The target is a bacterial RNA-binding S4 domain-containing protein, or possibly one domain of it. The site of interest is largely helical, taking in Gln18, Lys21, Gly29, Ala30, Glu31, Lys33, Pro34, Val35, Ala37 and Ala38. Loops add Arg15, Glu27, Glu40 and Arg51, whose numbers, like the others, follow the sequence given here.

Target sequence: MSEPTDVPIRDDSIRLGQFLKLANLVESGAEAKPVIAAGEVRVNGETELRRGRQLREGDVVELGGQATRVTKGEGEIDVPW

Starting nanobody: QVQLQESGGGLVQAGGSLRLSCAASGTIFSIDDMGWYRQAPGKEREFVATILKSGKAFYADSVKGRFTISRDNAKNTVYLQMNSLKPEDTAVYYCAVDPYEDDDDDYWGQGTQVTVSS

Modelled complex:
Amino acid sequence: MSEPTDVPIRDDSIRLGQFLKLANLVESGAEAKPVIAAGEVRVNGETELRRGRQLREGDVVELGGQATRVTKGEGEIDVPW
Amino acid sequence: QVQLQESGGGLVQAGGSLRLSCAASGTIFSIDDMGWYRQAPGKEREFVATILKSGKAFYADSVKGRFTISRDNAKNTVYLQMNSLKPEDTAVYYCAVDPYEDDDDDYWGQGTQVTVSS
């Protein structure tokens, strides 16, 4: 696993199950719960079994050989009027 | 509101088999996943297996190859076929379902005792 892809969130935190859907690590929200429960998801290198685990900026989530990092949603661009 | 009715637990000798059933009932709804967890005395509840509406199944490593989960979507019923049972499978087995429109809370059954004697 080389470098995680950054995924911005709007709030200060996000639940793990919601993040898997936001980051497209699962095809539907229905898959988020069982992949977590089965121990297939890692947060910061450790297996996480709770889909309600709160993730914050800097946390790294791994599933299926893909790694993503939670970033603060700073995607707004300075807009000239 | 969802109601869960579990059955099939009991006492069995090591190497034996049991089949658990859990029927979900209530007002009209669609259930996304149905599954089983277990809790042995003095331990935290642990995941056993779940099956999605699509039929895709997930298993804990400790039960792969020995347990098979299946579901009957028309009856909103999930089954757990437990083969080659070991004493370490002794636990209360809980049925859990995730309602169609909300993925925050699971509904849980009262649990059924499975005891595997050596």

All structures and outcomes below are computed, and none has been checked by experiment. Nanobody numbering is sequential along the chain. Every substitution is in the nanobody, and each design is compared with the parent sequence, the best so far. Initially that is the starting nanobody, which has no reliable modelled position on the target.

What does Thr50Ser/Phe58Val/Tyr59Val do in CDR2?

Result: The modelled interaction gets weaker. A methyl group and two aromatic rings are lost, but neither version docks convincingly, so no particular contact can be blamed.

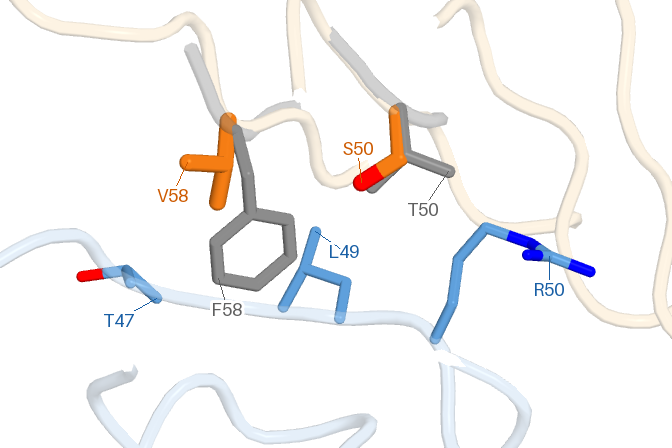
Phe58Val and Thr50Ser near target Thr47, Leu49 and Arg50, with the old binder overlaid on the new pose; old side chains are gray, new ones orange and target residues blue. In every panel, a dashed line is a polar contact in that particular model; some don't hold up in repeat predictions, and the text doesn't count them.

How does Asp32Met/Asp106Trp fare, spanning CDR1 and CDR3?

Result: It is predicted to be damaging. Two acids become large hydrophobic residues, and the nanobody still has no settled placement.

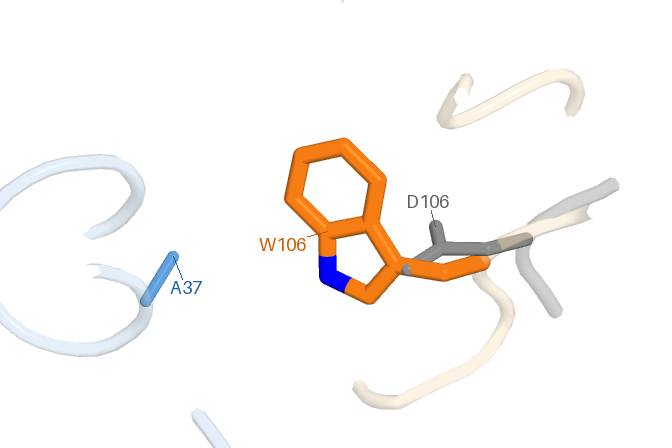
Asp106Trp with target Ala37, the old binder overlaid on the new pose.

What about Asp103Ile/Asp106Glu, both in CDR3?

Result: The modelled interaction weakens. One charge is removed and another reaches further out, with no dependable contacts to show which matters.

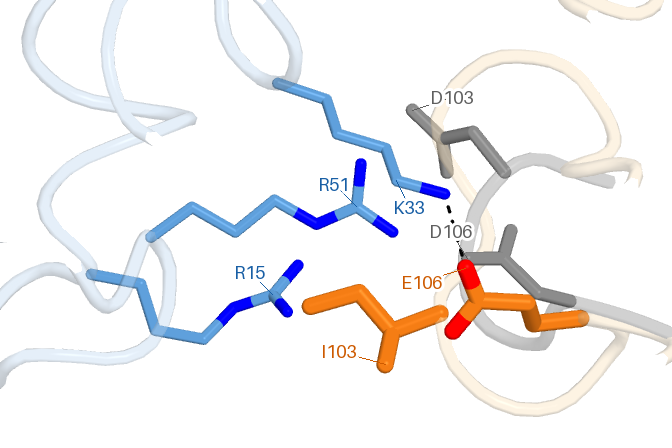
Asp103Ile and Asp106Glu with target Arg15, Lys33 and Arg51, the old binder overlaid on the new pose.

What if Val97Lys/Asp105Ser makes CDR3 less negative?

Result: The pair is predicted to be damaging. A less acidic loop might suit the site's lysines and arginines less well, but with the pose unresolved this is only an inference.

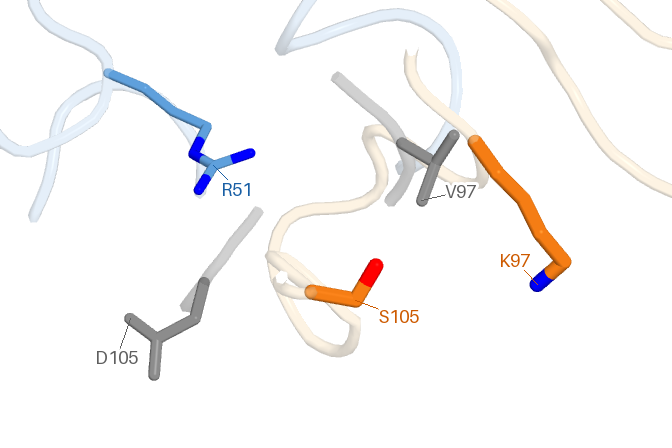
Val97Lys and Asp105Ser with target Arg51.

How does Asp32Ala/Leu52Tyr/Phe58Val compare?

Result: The modelled interaction is weaker. CDR1 loses an acid, while CDR2 gains a ring at one position and loses one at another. No clear binding mode emerges.

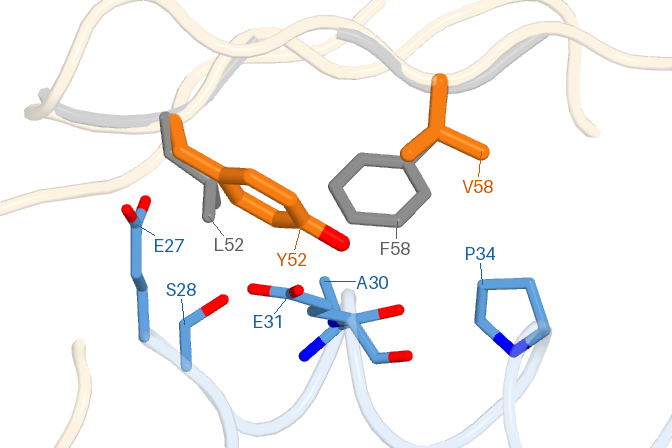
Leu52Tyr and Phe58Val with target Glu27, Ala30, Glu31 and Pro34, the old binder overlaid on the new pose.

What happens with Leu52Ile/Phe58His in CDR2?

Result: These substitutions are predicted to be damaging. Isoleucine branches closer to the backbone and histidine offers a more polar ring, though the docking is too uncertain to implicate either.

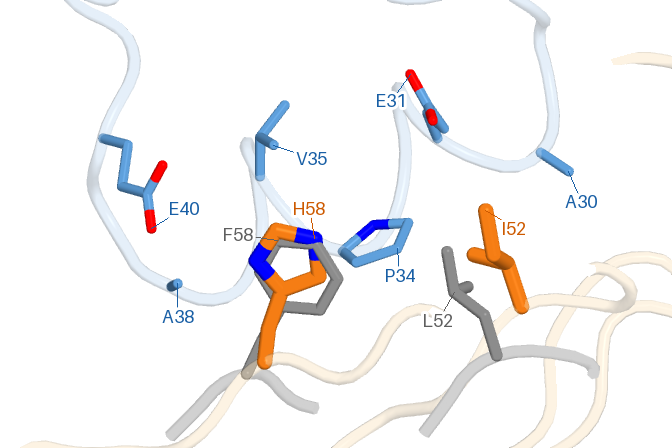
Phe58His and Leu52Ile with target Ala30, Glu31, Pro34, Val35 and Ala38.

And Phe58Asn/Asp106Lys?

Result: Again the modelled interaction gets weaker. A CDR2 ring becomes a small amide and a CDR3 charge is reversed, leaving the placement undecided.

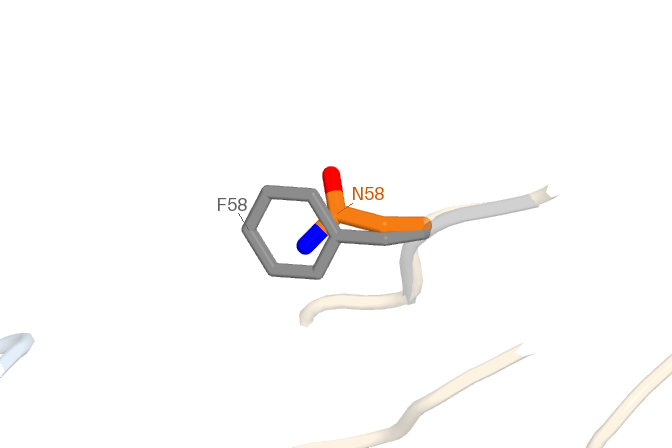
Phe58Asn, the old binder overlaid on the new pose, with no target residue close enough to draw.

What does CDR3 make of Asp104Phe/Asp105Met?

Result: The change is predicted to be damaging. Neighbouring acids give way to hydrophobic groups, perhaps sacrificing attraction to the site's basic residues, although no reliable pose confirms it.

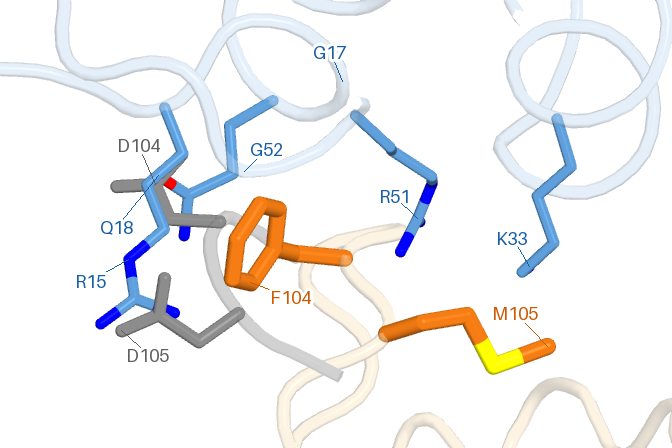
Asp104Phe and Asp105Met with target Arg15, Gln18, Lys33 and Arg51, the old binder overlaid on the new pose.

Where does Phe58Ile/Asp106Ser leave the design?

Result: Its modelled interaction is weaker. Position 58 in CDR2 stays hydrophobic but loses its flat ring, and CDR3 sheds a charge. The structure remains too uncertain to explain the drop.

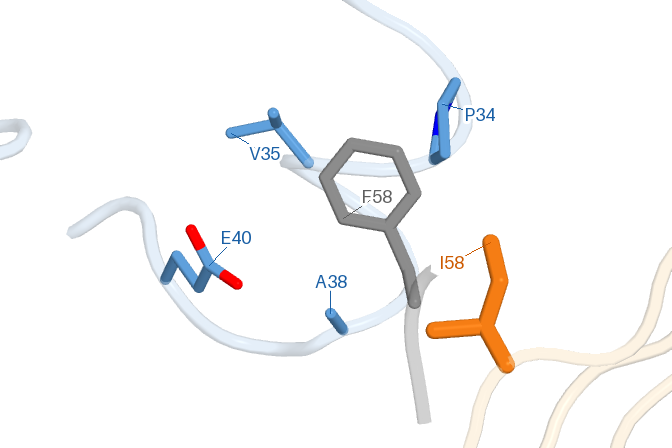
Phe58Ile with target Pro34, Val35, Ala38 and Glu40.

What follows from Leu52Arg/Asp103Trp?

Result: This combination is predicted to be damaging. It adds bulk to CDR2 and CDR3 and makes the nanobody more positive, without producing a defined interface.

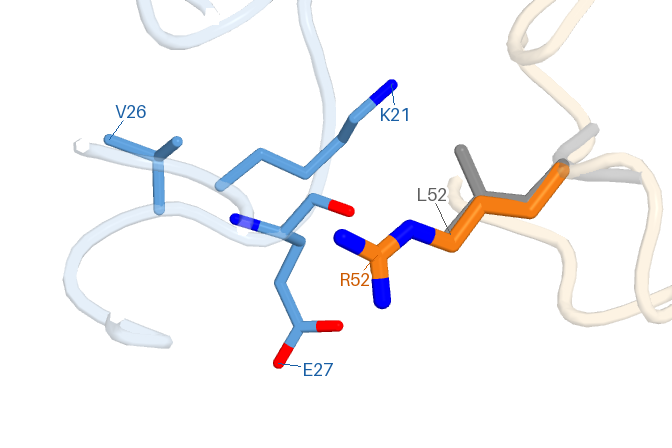
Leu52Arg with target Lys21, Val26 and Glu27, the old binder overlaid on the new pose.

How about Leu52Phe/Asp98Gln?

Result: The modelled interaction loses strength. CDR2 gains a ring and a CDR3 acid becomes a neutral amide, and neither finds a trustworthy partner.

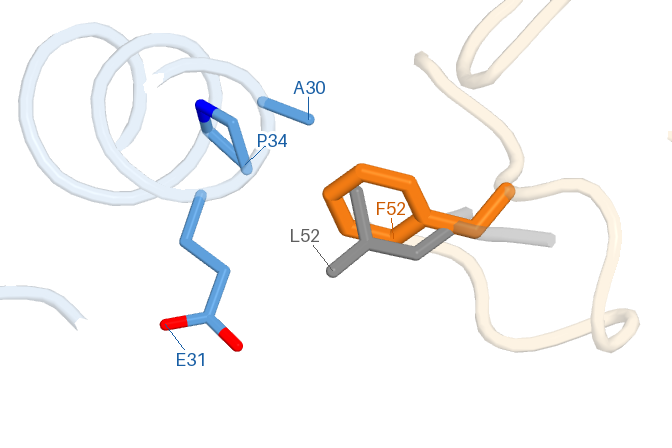
Leu52Phe with target Ala30, Glu31 and Pro34.

What is the effect of Phe58Met/Asp98Pro?

Result: It is predicted to be damaging. Methionine is more flexible than the CDR2 ring it replaces, while proline constrains the CDR3 backbone. With docking unresolved, the cause stays open.

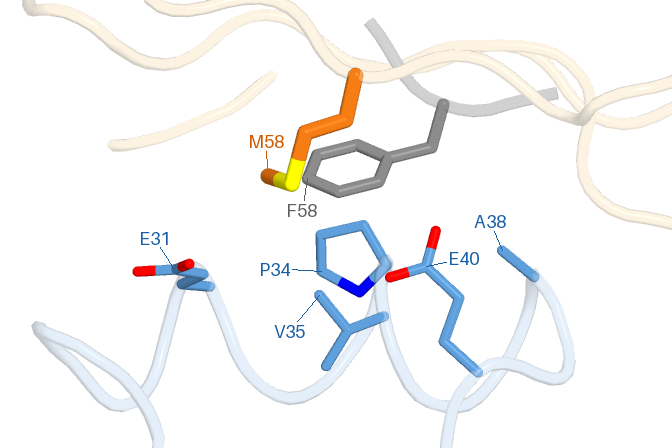
Phe58Met with target Glu31, Pro34, Val35, Ala38 and Glu40.

What if CDR2 carries Lys56Leu/Phe58Ile?

Result: The modelled interaction gets weaker, and the pose is still unreliable. Every design replacing Phe58 has fared worse, which suggests a role for the ring, although each has other substitutions too.

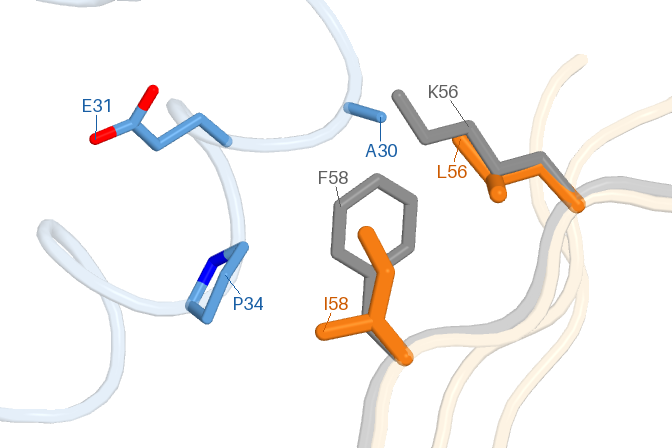
Phe58Ile and Lys56Leu with target Ala30, Glu31 and Pro34, the old binder overlaid on the new pose.

How does Leu52Met/Asp98Tyr perform?

Result: The pair is predicted to be damaging. CDR2 receives an unbranched chain and CDR3 trades an acid for a ring, with no credible contacts to interpret.

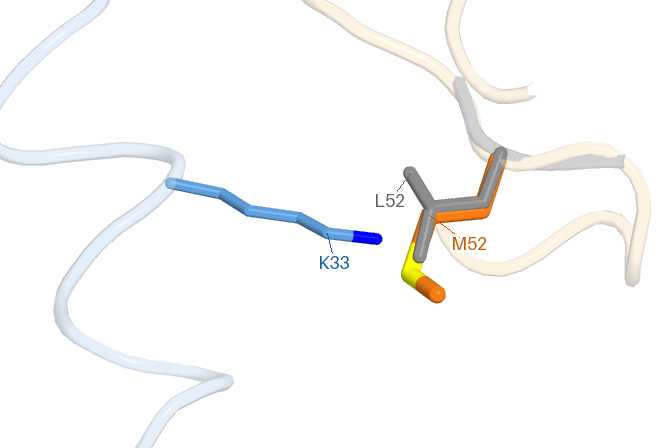
Leu52Met with target Lys33, the old binder overlaid on the new pose.

What comes of Pro99Phe/Asp103Ser in CDR3?

Result: It is predicted to be tolerated, leaving the modelled interaction about the same. Removing a proline and a charge does not settle the docking, and the starting nanobody remains the parent sequence.

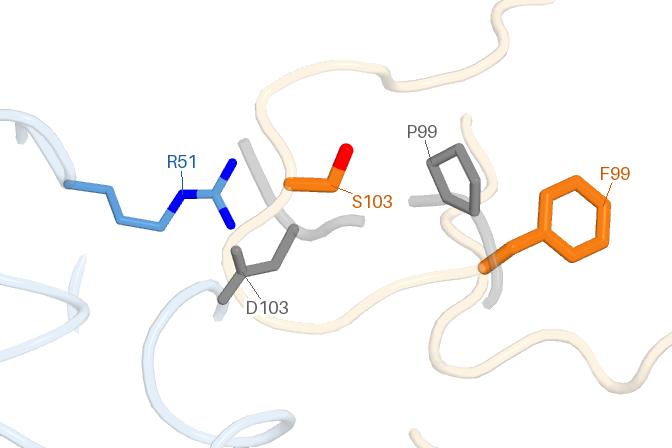
Asp103Ser and Pro99Phe with target Arg51.

What does Asp33Glu/Asp106Tyr bring to CDR1 and CDR3?

Result: The modelled interaction gets stronger, and this design becomes the parent sequence. Where neither aspartate had a dependable contact, there is now a defined pose. The nanobody's Glu33 rests against target Pro34, and its Tyr106 lies against target Lys33.

Glutamate keeps the charge but adds a methylene, which may help it reach the nonpolar proline ring. Tyrosine offers a broad face of the kind that suits a lysine's hydrocarbon stem. The earlier tryptophan at 106 came with a different partner and fared worse, so a ring there is no guarantee, and neither substitution can take sole credit.

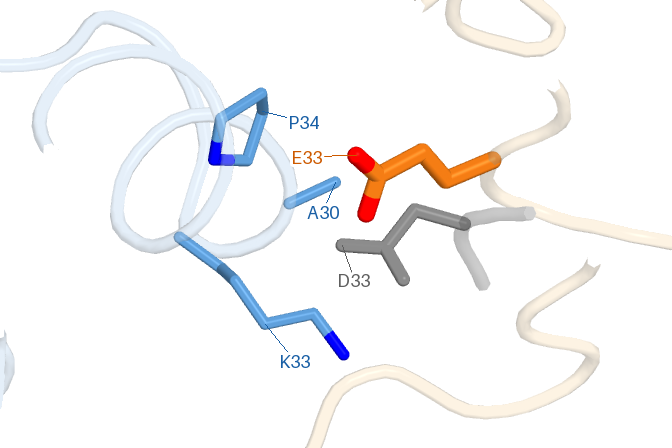
Asp33Glu with target Ala30, Lys33 and Pro34.

What happens when this parent sequence receives Glu33Asp/Leu52Val/Asp104Gln, a substitution in each CDR?

Result: The modelled interaction gets much weaker, and the design is set aside. In the parent sequence, the nanobody's Glu33 touches target Pro34, Leu52 covers target Ala30 and Glu31, and Asp104 forms a backbone hydrogen bond with target Lys33. After the change, the pose itself is no longer reliable.

Aspartate and valine are both shorter than the residues they replace and may fall short of the helix. Glutamine can still make backbone hydrogen bonds, but removes a negative charge from a loop facing basic residues. Any of these could contribute. Tyr106 is still present, so it cannot secure the pose in this setting.

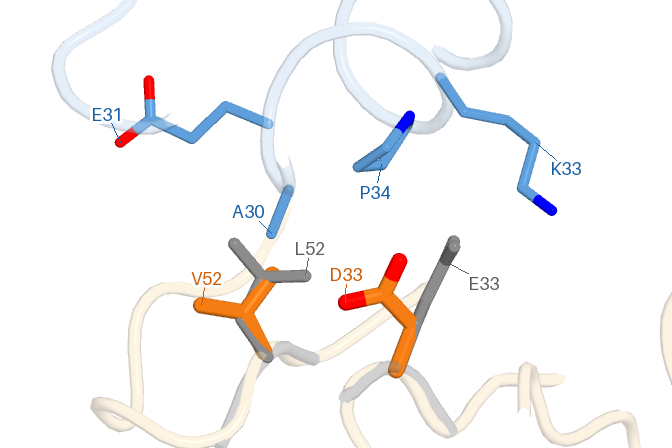
Glu33Asp and Leu52Val with target Ala30, Glu31, Lys33 and Pro34, the variant overlaid on the earlier design's pose.

From the same parent sequence, what does Tyr59Pro/Asp98Ala do?

Result: It is predicted to be advantageous, and both substitutions are carried forward. In CDR2, Pro59 only grazes target Ala38, just as the tyrosine did. In CDR3, Asp98 had a salt bridge with target Lys33, which the small, uncharged alanine scarcely reaches.

The gains appear elsewhere. The nanobody's Glu33 takes over the salt bridge to target Lys33, Glu101 forms one with target Lys21, and Leu52 extends its packing to target Pro34. Meanwhile, Asp104 loses its backbone hydrogen bond to target Lys33. Removing the acid at 98 may free the lysine for another partner and let the loops resettle, though the proline could also contribute. A lost salt bridge has to be weighed against what forms around it.

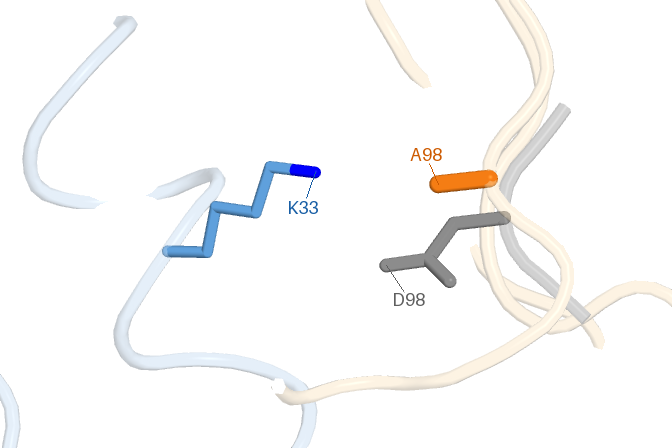
Asp98Ala with target Lys33.

With that design as the parent sequence, what does Ala98Ser/Pro99Phe/Tyr100Asp do to CDR3?

Result: The modelled interaction strengthens, and all three substitutions are kept. Where Ala98 only brushed target Lys33, Ser98 makes a hydrogen bond to it. A small hydroxyl plausibly engages the lysine without competing for its charge as an acid would.

Position 99 has no consistent target contact as either proline or phenylalanine, so any effect is probably through loop shape. Tyr100 also lacked a lasting contact, whereas Asp100 sits at the fringe of target Lys33 and may add some electrostatic attraction. The nanobody's Leu52 gives up its contact with target Pro34. The serine offers the clearest explanation, but no design isolates it.

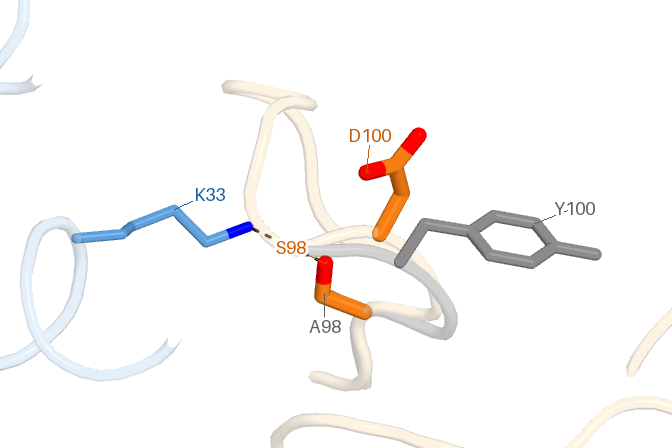
Ala98Ser and Tyr100Asp with target Lys33.

This last design is the best overall, with a confidently modelled interface and a predicted interaction far stronger than at the start. Relative to the starting nanobody, it carries Asp33Glu/Tyr59Pro/Asp98Ser/Pro99Phe/Tyr100Asp/Asp106Tyr.

Final nanobody: QVQLQESGGGLVQAGGSLRLSCAASGTIFSIDEMGWYRQAPGKEREFVATILKSGKAFPADSVKGRFTISRDNAKNTVYLQMNSLKPEDTAVYYCAVSFDEDDDDYYWGQGTQVTVSS

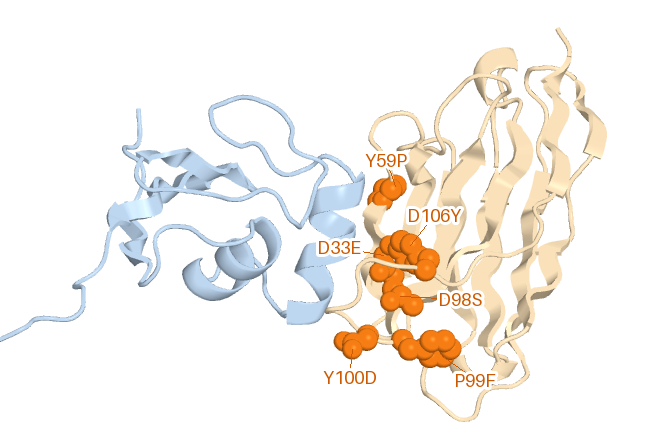
The whole final complex, with the target pale blue, the binder pale orange and side chains that differ from the start as orange spheres.

So what does this target want from a binder? The predictions favor surrounding target Lys33 with complementary groups: a long acid at nanobody position 33 that forms a salt bridge and also packs against target Pro34, a small hydrogen-bonding side chain at 98, and a tyrosine ring at 106.

They also favor an acidic CDR3. The nanobody's Glu101 and Asp102 form salt bridges with target Lys21, and Asp104 does so with target Arg15 and Arg51. Glu101 also lies against target Gly29 and Ala30, hydrogen bonding to the latter's backbone. Backbone hydrogen bonds link Glu101, Asp102 and Asp103 to target Arg51, and Asp103 to target Lys33.

Along the exposed helix, the models favor hydrophobic cover: framework Phe47 over target Ala37 and Ala38, Leu52 over target Ala30 and Glu31, and Phe58 over target Glu31, Pro34 and Val35. The nanobody's Lys56 supplies a positive partner for target Glu31.

Since substitutions were always tried in groups, the cautions are provisional. The predictions weigh against replacing Leu52 or Phe58, shortening Glu33, or swapping the acids at 103 to 105 for hydrophobic residues.